Client: The target is a toxin from Propionibacteriaceae, with this sequence: MHVEFEFKSSAFRHGCCAEDIEAAWRQWLTDFIEGDHPVKVIRLGFDQAGRLLEIGAHTLEDEGRVIVFHAMPARKRYTDAI

The starting antibody Fv is: VH: QVQLQESGPGLVKPSETLSLTCTVSGFTGEDYTDHWVRQAPGKGLEWLGVIWEDGYTNYNTPFTSRLTISVDTSKNQFSLKLSSVTAADTAVYYCARLDDEGDIHWGQGTLVTVSS VL: EIVLTQSPDFQSVTPKEKVTITCRASQSVYEPLHWYQQKPDQSPKLLIKHATELESGIPSRFSGSGSGTDFTLTINSLEAEDAATYYCQQVFSSPRTFGQGTKLEIK

Predicted starting complex, target first:
């Protein structure tokens, strides 16, 4: 599925590069849905080096858009839930 | 106020290992990343690598075989080791911390000269 | 590796003038591009993040624009303290890379 990525500056606060964020978004393991209007997703996925990241995004499925506002190495509270 | 201070020998012999430590004071945040950047005399900035609190690293490609970045979170310190140095590694080395607000805090820089 | 090419390499400028520095990426970096200022014997200072966002505490005469491959740093009404070297940095792809720098001097 083709998605259009947009990145808020907050997505870069924890050292992840956008290319790895995109990879983790596409190579995903599981999602946690945390809101609506628009839908807020915390996605766990593997970056280009196989590191598990947590990606926070608003998804606009009708438009095929993913607005990334958060990315970092997956924290224990999420890894414990899988 | 946040302060970063680089420390280590200012002179290193060719083929030996360059070793620096960055000590962070006045910082109370979480989920930060720590970076090393260098600048050869009269040249531009070169990013070397990043380390997260859990010890995971990402290095600039030419340095993957020679560079080790490590962290000691209990001492609020992170370190750089660059092995097999040559004169091309002579530079000012900066440490920096990227906080969870997106602000970056720089050390003052330390000149390391590689010379016989 | 993404190469960032800045223009010009050097510019001698008059106070109060508008100054434009460009940064061209060898491939799209979308928006994760930052601008730094570095004065002699000092650490780099972040000015603009994410192409257009002015960092807290930076004078409003600084602004950034662009996306994709072409980015611009603008200094509206240059001041004497703005004499420095300016670098763009992309954080879209690893490794992170800097442009070669643009040195501004006062005439």
């Amino acid at each position: 599925m083709h998605v259009e990525f947009e990145f808020k500056s907050s997505a870069f606060r924890h050292g992840c590069c956008a290319e790895d964020i995109e990879a983790a978004w596409r190579q995903w393991l599981t999602d946690f849905i945390e809101g609506d209007h628009p839908v807020k997703v915390i996605r766990l996925g593997f970056d280009q080096a196989g590191r598990l990241l947590e990606i926070g995004a608003h998804t606009l499925e009708d438009e095929g858009r993913v607005i990334v506002f958060h990315a970092m190495p997956a924290r224990k509270r999420y890894t414990d839930a899988i | 106020q946040v302060q970063l201070q680089e420390s280590g020998p200012g002179l290193v012999k060719p083929s030996e290992t360059l070793s620096l430590t960055c000590t962070v004071s006045g910082f109370t945040g979480e989920d930060y990343t720590d970076h090393w950047v260098r600048q050869a005399p009269g040249k531009g900035l070169e990013w070397l690598g990043v380390i997260w609190e859990d010890g995971y690293t990402n290095y600039n490609t030419p340095f993957t075989s020679r560079l080790t970045i490590s962290v000691d979170t209990s001492k609020n310190q992170f370190s750089l080791k660059l092995s097999s140095v040559t004169a091309a590694d002579t530079a000012v080395y900066y440490c920096a911390r990227l906080d969870d607000e997106g602000d970056i805090h720089w050390g003052q820089g330390t000149l390391v000269t590689v010379s016989s | 590796e993404i190469v960032l090419t800045q223009s010009p390499d050097f510019q001698s400028v008059t106070p109060k003038e508008k100054v434009t520095i460009t940064c061209r990426a060898s491939q799209s970096v979308y928006e994760p591009l930052h601008w730094y200022q570095q004065k002699p014997d000092q650490s780099p200072k972040l000015l603009i993040k994410h192409a257009t966002e002015l960092e807290s505490g930076i004078p409003s005469r600084f602004s950034g624009s662009g996306s994709g491959t072409d980015f611009t740093l603008t200094i509206n009404s240059l001041e004497a303290e703005d004499a420095a070297t300016y670098y763009c940095q992309q954080v879209f792809s690893s490794p992170r890379t800097f442009g070669q720098g643009t040195k501004l001097e006062i005439k």

Consultant: Every structure and every effect on binding here is a computer prediction, not a measurement.

Client: Numbering sequentially along each chain, the first round changes light-chain phenylalanine 92 to tyrosine in CDR-L3. The phenylalanine rests on target Ala18 and makes backbone hydrogen bonds with Ala18 and Glu19. What happens?

Consultant: The mutation is predicted to be beneficial and becomes the baseline. Tyrosine keeps those contacts, packs against target Glu19 and Glu22, and hydrogen-bonds to Glu22, while light-chain Val91 gains a backbone bond to target Ala18. The added hydroxyl probably helps by reaching an acidic partner.

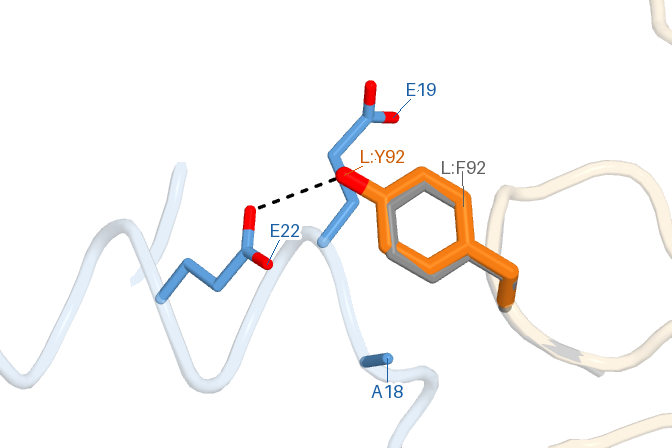
Light-chain phenylalanine 92 to tyrosine beside target Ala18, Glu19 and Glu22, with the old side chain gray, the new one orange and target residues blue. Dashes in these pictures mark polar contacts in a single prediction; the text counts only contacts that most of the models share.

Client: What about heavy-chain glycine 102 to glutamine in CDR-H3? The glycine only grazes target Arg13.

Consultant: It ranks far worse than the baseline. No reliable bound structure emerges, so it is only a guess that the long side chain lacks room.

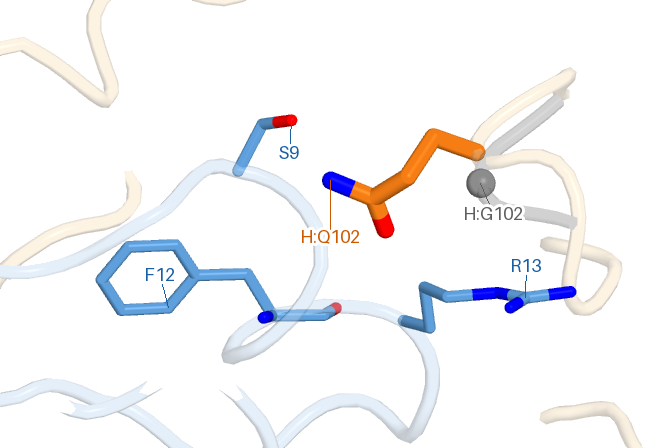
Heavy-chain glycine 102 to glutamine, near target Ser9, Phe12 and Arg13.

Client: In CDR-L1, light-chain proline 32 to glycine replaces a ring that lies against target Phe12. How does that fare?

Consultant: It underperforms badly in silico, so proline stays. Glycine hardly reaches Phe12. Light-chain Tyr30 and heavy-chain Tyr56 gain contacts, but light-chain His50 loses target Phe7 and heavy-chain Leu98 loses target Arg13. Having no side chain likely leaves Phe12 poorly covered and loosens the loop.

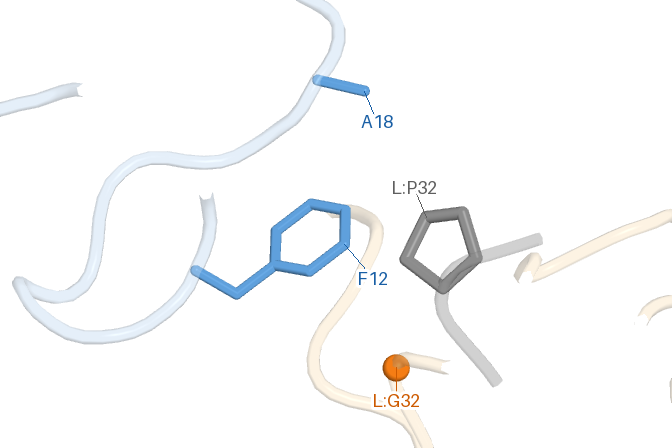
Light-chain proline 32 to glycine, with target Phe12 and Ala18.

Client: Next come heavy-chain tyrosine 56 to leucine in CDR-H2, with light-chain serine 93 to glycine and serine 94 to phenylalanine in CDR-L3. Tyr56 leans on target Arg51, Ser93 touches and hydrogen-bonds to target Glu19, and Ser94 brushes target Cys17.

Consultant: The combination ranks far worse and is dropped. Its placement on the target is uncertain. Glycine removes a hydroxyl and phenylalanine adds bulk, but no single mutation can be blamed.

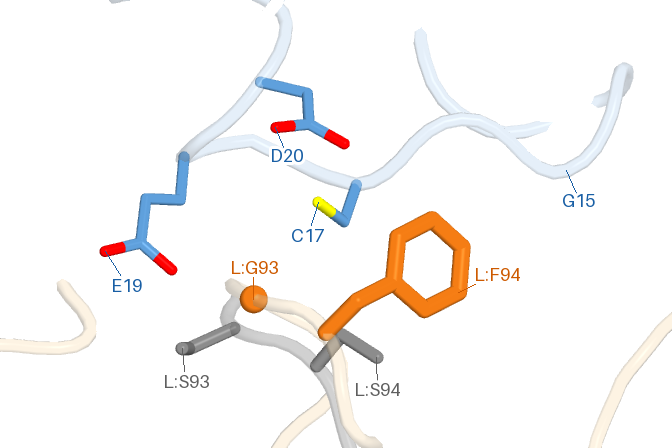
Light-chain serine 93 to glycine and serine 94 to phenylalanine, near target Gly15, Cys17, Glu19 and Asp20.

Client: And heavy-chain aspartate 54 to proline, with light-chain glutamate 31 to aspartate and serine 94 to aspartate? Asp54 in CDR-H2 forms a salt bridge with target Arg51. Glu31 in CDR-L1 skims target Glu6 and Phe7, as Ser94 does Cys17.

Consultant: This set is predicted to be strongly deleterious, and there is no trustworthy complex to inspect. Proline cannot keep the salt bridge, which may matter, though either light-chain mutation could contribute.

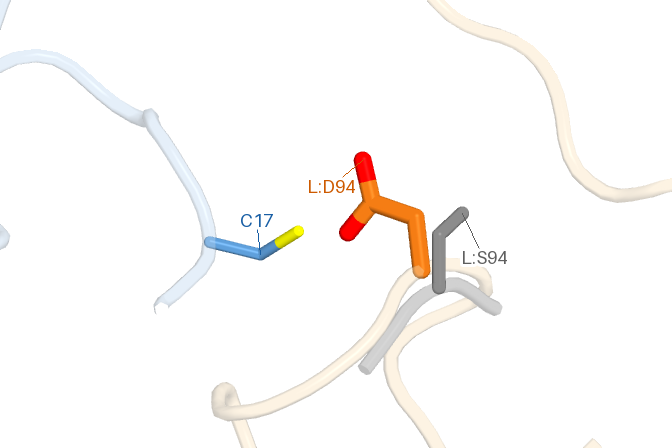
Light-chain serine 94 to aspartate, beside target Cys17.

Client: This round combines heavy-chain tryptophan 52 to tyrosine, aspartate 99 to tyrosine and glutamate 101 to aspartate. Trp52 in CDR-H2 bonds to the target's His14 backbone and contacts its Gly15, Arg51 and Pro73. The other two, in CDR-H3, just reach target Arg13.

Consultant: It underperforms by a wide margin in silico, leaving the baseline in place. The binding geometry is unresolved, so contacts cannot tell us whether the smaller ring or the altered CDR-H3 is responsible.

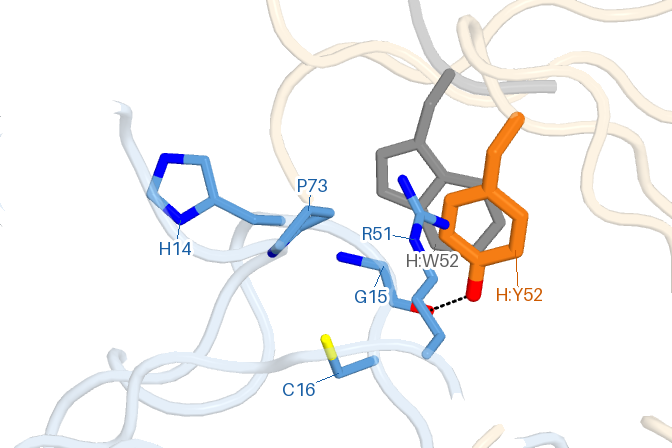
Heavy-chain tryptophan 52 to tyrosine, among target His14, Gly15, Cys16, Arg51 and Pro73.

Client: How about heavy-chain aspartate 31 to tryptophan in CDR-H1? In the baseline, the aspartate sits against target Met72 and its backbone bonds to target His14.

Consultant: That ranks far worse. Tryptophan touches both His14 and Met72, but the hydrogen bond disappears. The large ring may shift the backbone without gaining enough in return.

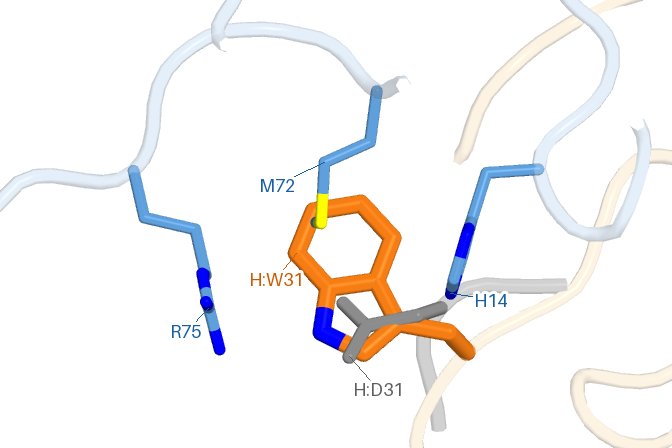
Heavy-chain aspartate 31 to tryptophan, with target His14, Met72 and Arg75.

Client: What does heavy-chain tyrosine 56 to phenylalanine do, where the ring lies on target Arg51?

Consultant: It is predicted to be deleterious, so tyrosine remains. Phenylalanine still meets Arg51 and adds target Ala49, so the contacts do not explain the loss. The hydroxyl may suit these partly polar surroundings.

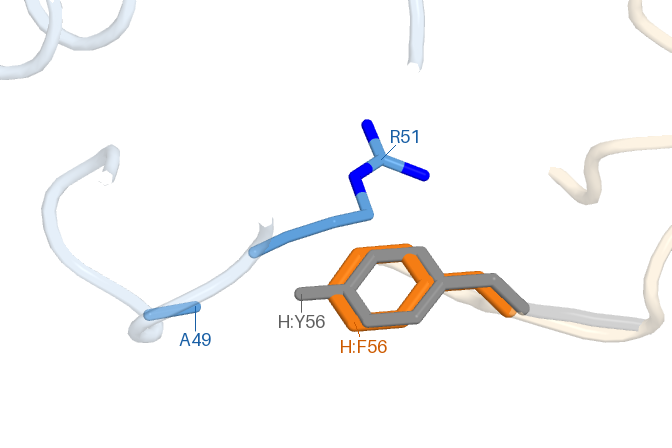
Heavy-chain tyrosine 56 to phenylalanine, beside target Ala49 and Arg51.

Client: Then there is heavy-chain aspartate 31 to leucine, again replacing the residue that contacts target Met72 and bonds to His14.

Consultant: Leucine underperforms heavily in silico. Like tryptophan, it packs against His14 and Met72 without the backbone bond. Hydrophobic contact with those two residues apparently does not make up for what aspartate provides in this baseline.

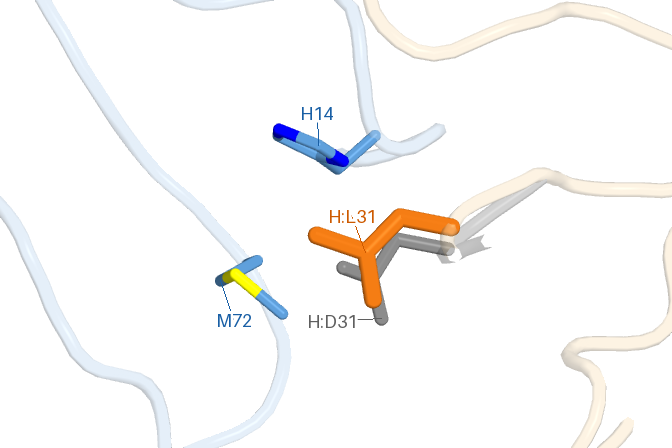
Heavy-chain aspartate 31 to leucine, with target His14 and Met72.

Client: What of heavy-chain asparagine 58 to glutamine in CDR-H2? The asparagine has no lasting contact with the target.

Consultant: It ranks better and joins light-chain Tyr92 in the baseline. Glutamine hydrogen-bonds to target Asp20. Its extra methylene probably brings the same amide group within reach of the carboxylate.

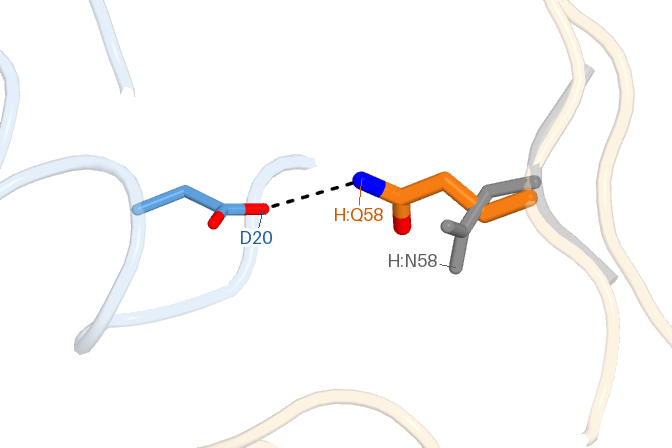
Heavy-chain asparagine 58 to glutamine, near target Asp20.

Client: And heavy-chain tyrosine 56 to glutamate, which swaps the ring against target Arg51 for an acid?

Consultant: The predicted effect is strongly deleterious. Glutamate touches Arg51 but forms no salt bridge. Since phenylalanine costs less here, a flat aromatic face seems to suit this arginine better than an opposite charge does.

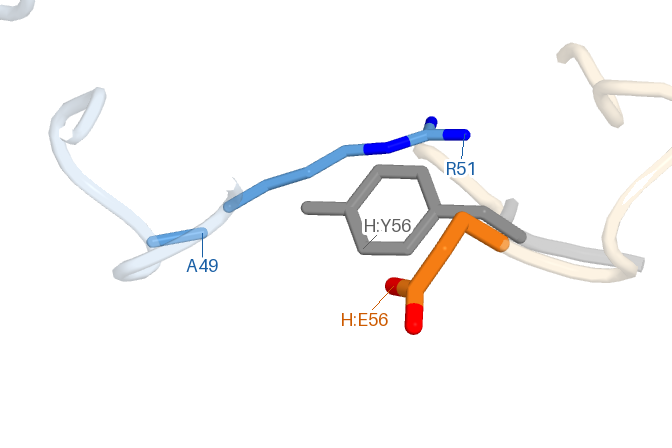
Heavy-chain tyrosine 56 to glutamate, beside target Ala49 and Arg51.

Client: Now take heavy-chain aspartate 31 to phenylalanine and threonine 33 to asparagine, plus light-chain tyrosine 92 to phenylalanine. Asp31 contacts target His14 and Met72, and Thr33, also in CDR-H1, grazes target His14 and Gly15. Tyr92 engages target Ala18, Glu19 and Glu22.

Consultant: Together they outperform the baseline in silico, and all three carry forward. Heavy-chain Phe31 lies against target Met72, Pro73 and Arg75, while heavy-chain Asn33 bonds to the target's His14 backbone. Light-chain Phe92 keeps Ala18 and meets target Phe7 and Phe12.

Elsewhere, heavy-chain Tyr56 gains a bond to target Asp20, heavy-chain Trp52 loses its bond to His14, and light-chain His50 loses Phe7. Asn33 may secure His14 in a way that lets position 31 turn hydrophobic, but this round cannot divide the credit.

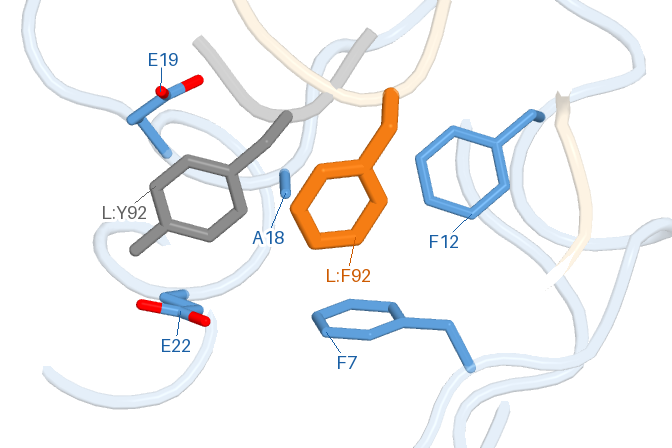
Light-chain tyrosine 92 to phenylalanine, among target Phe7, Phe12, Ala18, Glu19 and Glu22.

Client: What about heavy-chain tryptophan 52 to tyrosine and glycine 102 to alanine, with light-chain proline 32 to alanine? Trp52 now covers target His14, Gly15, Cys16, Arg51 and Pro73. Gly102 brushes target Arg13, and Pro32 rests on target Phe12.

Consultant: The set is predicted to be neutral, and the baseline stands. Tyr52 keeps Arg51 and bonds to the Gly15 backbone, Ala102 meets Arg13, and Ala32 holds Phe12. Heavy-chain Phe31 trades target Met72 and Arg75 for His14, and light-chain Glu31 loses a bond to target Ser9. Gains and losses may cancel. Alanine seems to preserve packing at position 32 that glycine cannot.

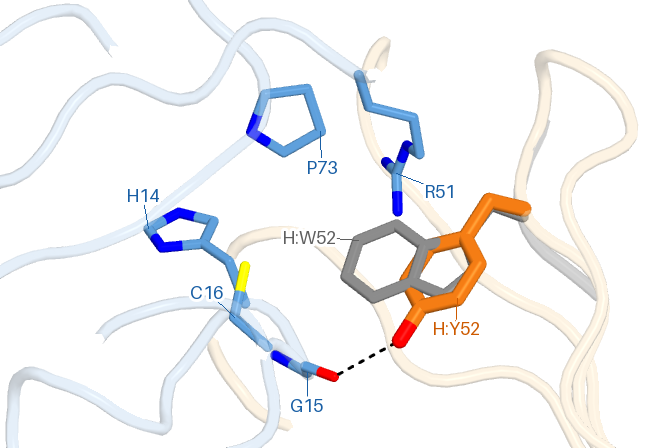
Heavy-chain tryptophan 52 to tyrosine, with target His14, Gly15, Cys16, Arg51 and Pro73.

Client: How does light-chain phenylalanine 92 to tyrosine fare on this baseline? Here the phenylalanine contacts target Phe7, Phe12 and Ala18, with a backbone bond to Ala18.

Consultant: This time it ranks worse, so phenylalanine stays. Tyrosine regains target Glu19 and Glu22 but leaves the two aromatic rings. Heavy-chain Trp52 and light-chain His50 recover their hydrogen bonds, while heavy-chain Tyr56 loses target Asp20 and Ala49, and heavy-chain Phe31 loses target Pro73. The hydroxyl probably favors an arrangement that fits the altered heavy chain less well.

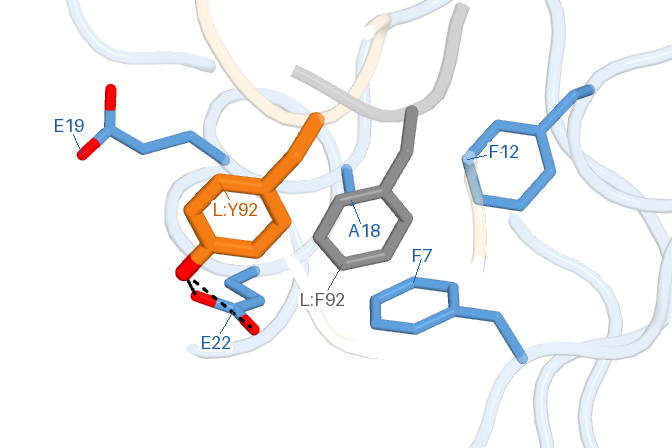
Light-chain phenylalanine 92 to tyrosine, among target Phe7, Phe12, Ala18, Glu19 and Glu22.

Client: And heavy-chain glycine 102 to alanine alone, where the glycine scarcely meets target Arg13?

Consultant: It ranks about level with the baseline and is not kept. The methyl group packs against Arg13 to no evident advantage. Given the glutamine result, there seems to be room for only a small side chain.

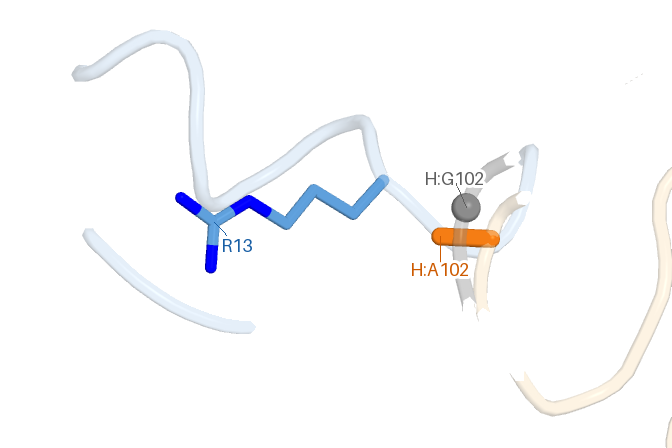
Heavy-chain glycine 102 to alanine, beside target Arg13.

Client: Consider heavy-chain asparagine 33 to glutamine and tryptophan 52 to histidine, with light-chain serine 94 to tyrosine. Asn33 bonds to the target's His14 backbone, and Trp52 spans target His14 to Cys16, Arg51 and Pro73. Ser94 now touches target Cys17, and its backbone bonds to target Glu19.

Consultant: That variant underperforms severely in silico and is set aside. No dependable bound structure is available. A longer amide, a smaller ring and a bulky replacement for serine could each disturb the fit.

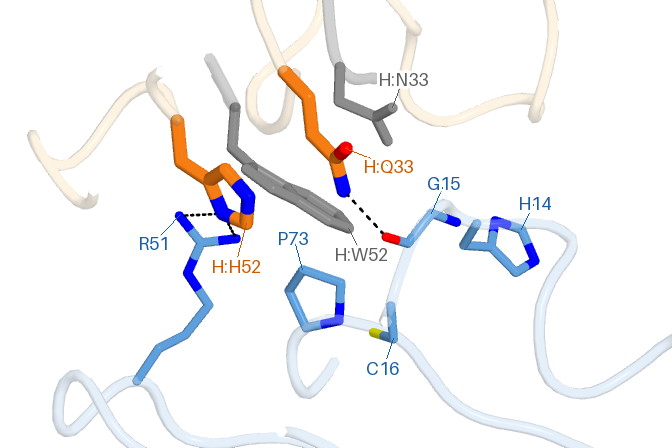
Heavy-chain tryptophan 52 to histidine and asparagine 33 to glutamine, near target His14, Gly15, Cys16, Arg51 and Pro73.

Client: Which design comes out best overall?

Consultant: The baseline from round twelve, which ranks far better than the start and has a confidently predicted interface. It carries heavy-chain Phe31, Asn33 and Gln58, with the light chain back at its starting sequence: VH: QVQLQESGPGLVKPSETLSLTCTVSGFTGEFYNDHWVRQAPGKGLEWLGVIWEDGYTQYNTPFTSRLTISVDTSKNQFSLKLSSVTAADTAVYYCARLDDEGDIHWGQGTLVTVSS VL: EIVLTQSPDFQSVTPKEKVTITCRASQSVYEPLHWYQQKPDQSPKLLIKHATELESGIPSRFSGSGSGTDFTLTINSLEAEDAATYYCQQVFSSPRTFGQGTKLEIK

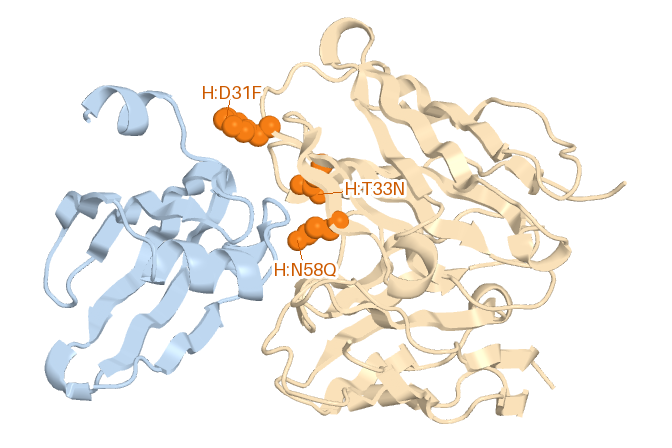
The whole final complex, with the target pale blue, the binder pale orange and side chains that differ from the start as orange spheres.

Client: So what does this target want from a binder?

Consultant: The predictions favor hydrogen bonds to the target's His14 and Gly15 backbone, supplied by heavy-chain Asn33 and light-chain Arg96, with aromatic packing on either side. On one side, target Arg51 takes an acid at heavy-chain 54 and rings at 52 and 56, preferably tyrosine at 56. Heavy-chain Phe31 covers target Met72, Pro73 and Arg75, though it is supported only alongside Asn33 and light-chain Phe92.

On the other side, target Phe12 suits nonpolar contact from light-chain Pro32 and Phe92, with tyrosine preferred at 92 only with the starting heavy chain. Among the target's charged residues, Asp20 favors the reach of glutamine at heavy-chain 58, Glu19 bonds to light-chain Ser93 and Ser94, and Arg13 pairs with heavy-chain Glu101.

The predictions disfavor glycine at light-chain 32, glutamine at heavy-chain 102, glutamate at heavy-chain 56, and tryptophan or leucine alone at heavy-chain 31. Every combination that replaces light-chain Ser94 also ranks far worse, so keeping that serine is prudent, although its own effect is never isolated.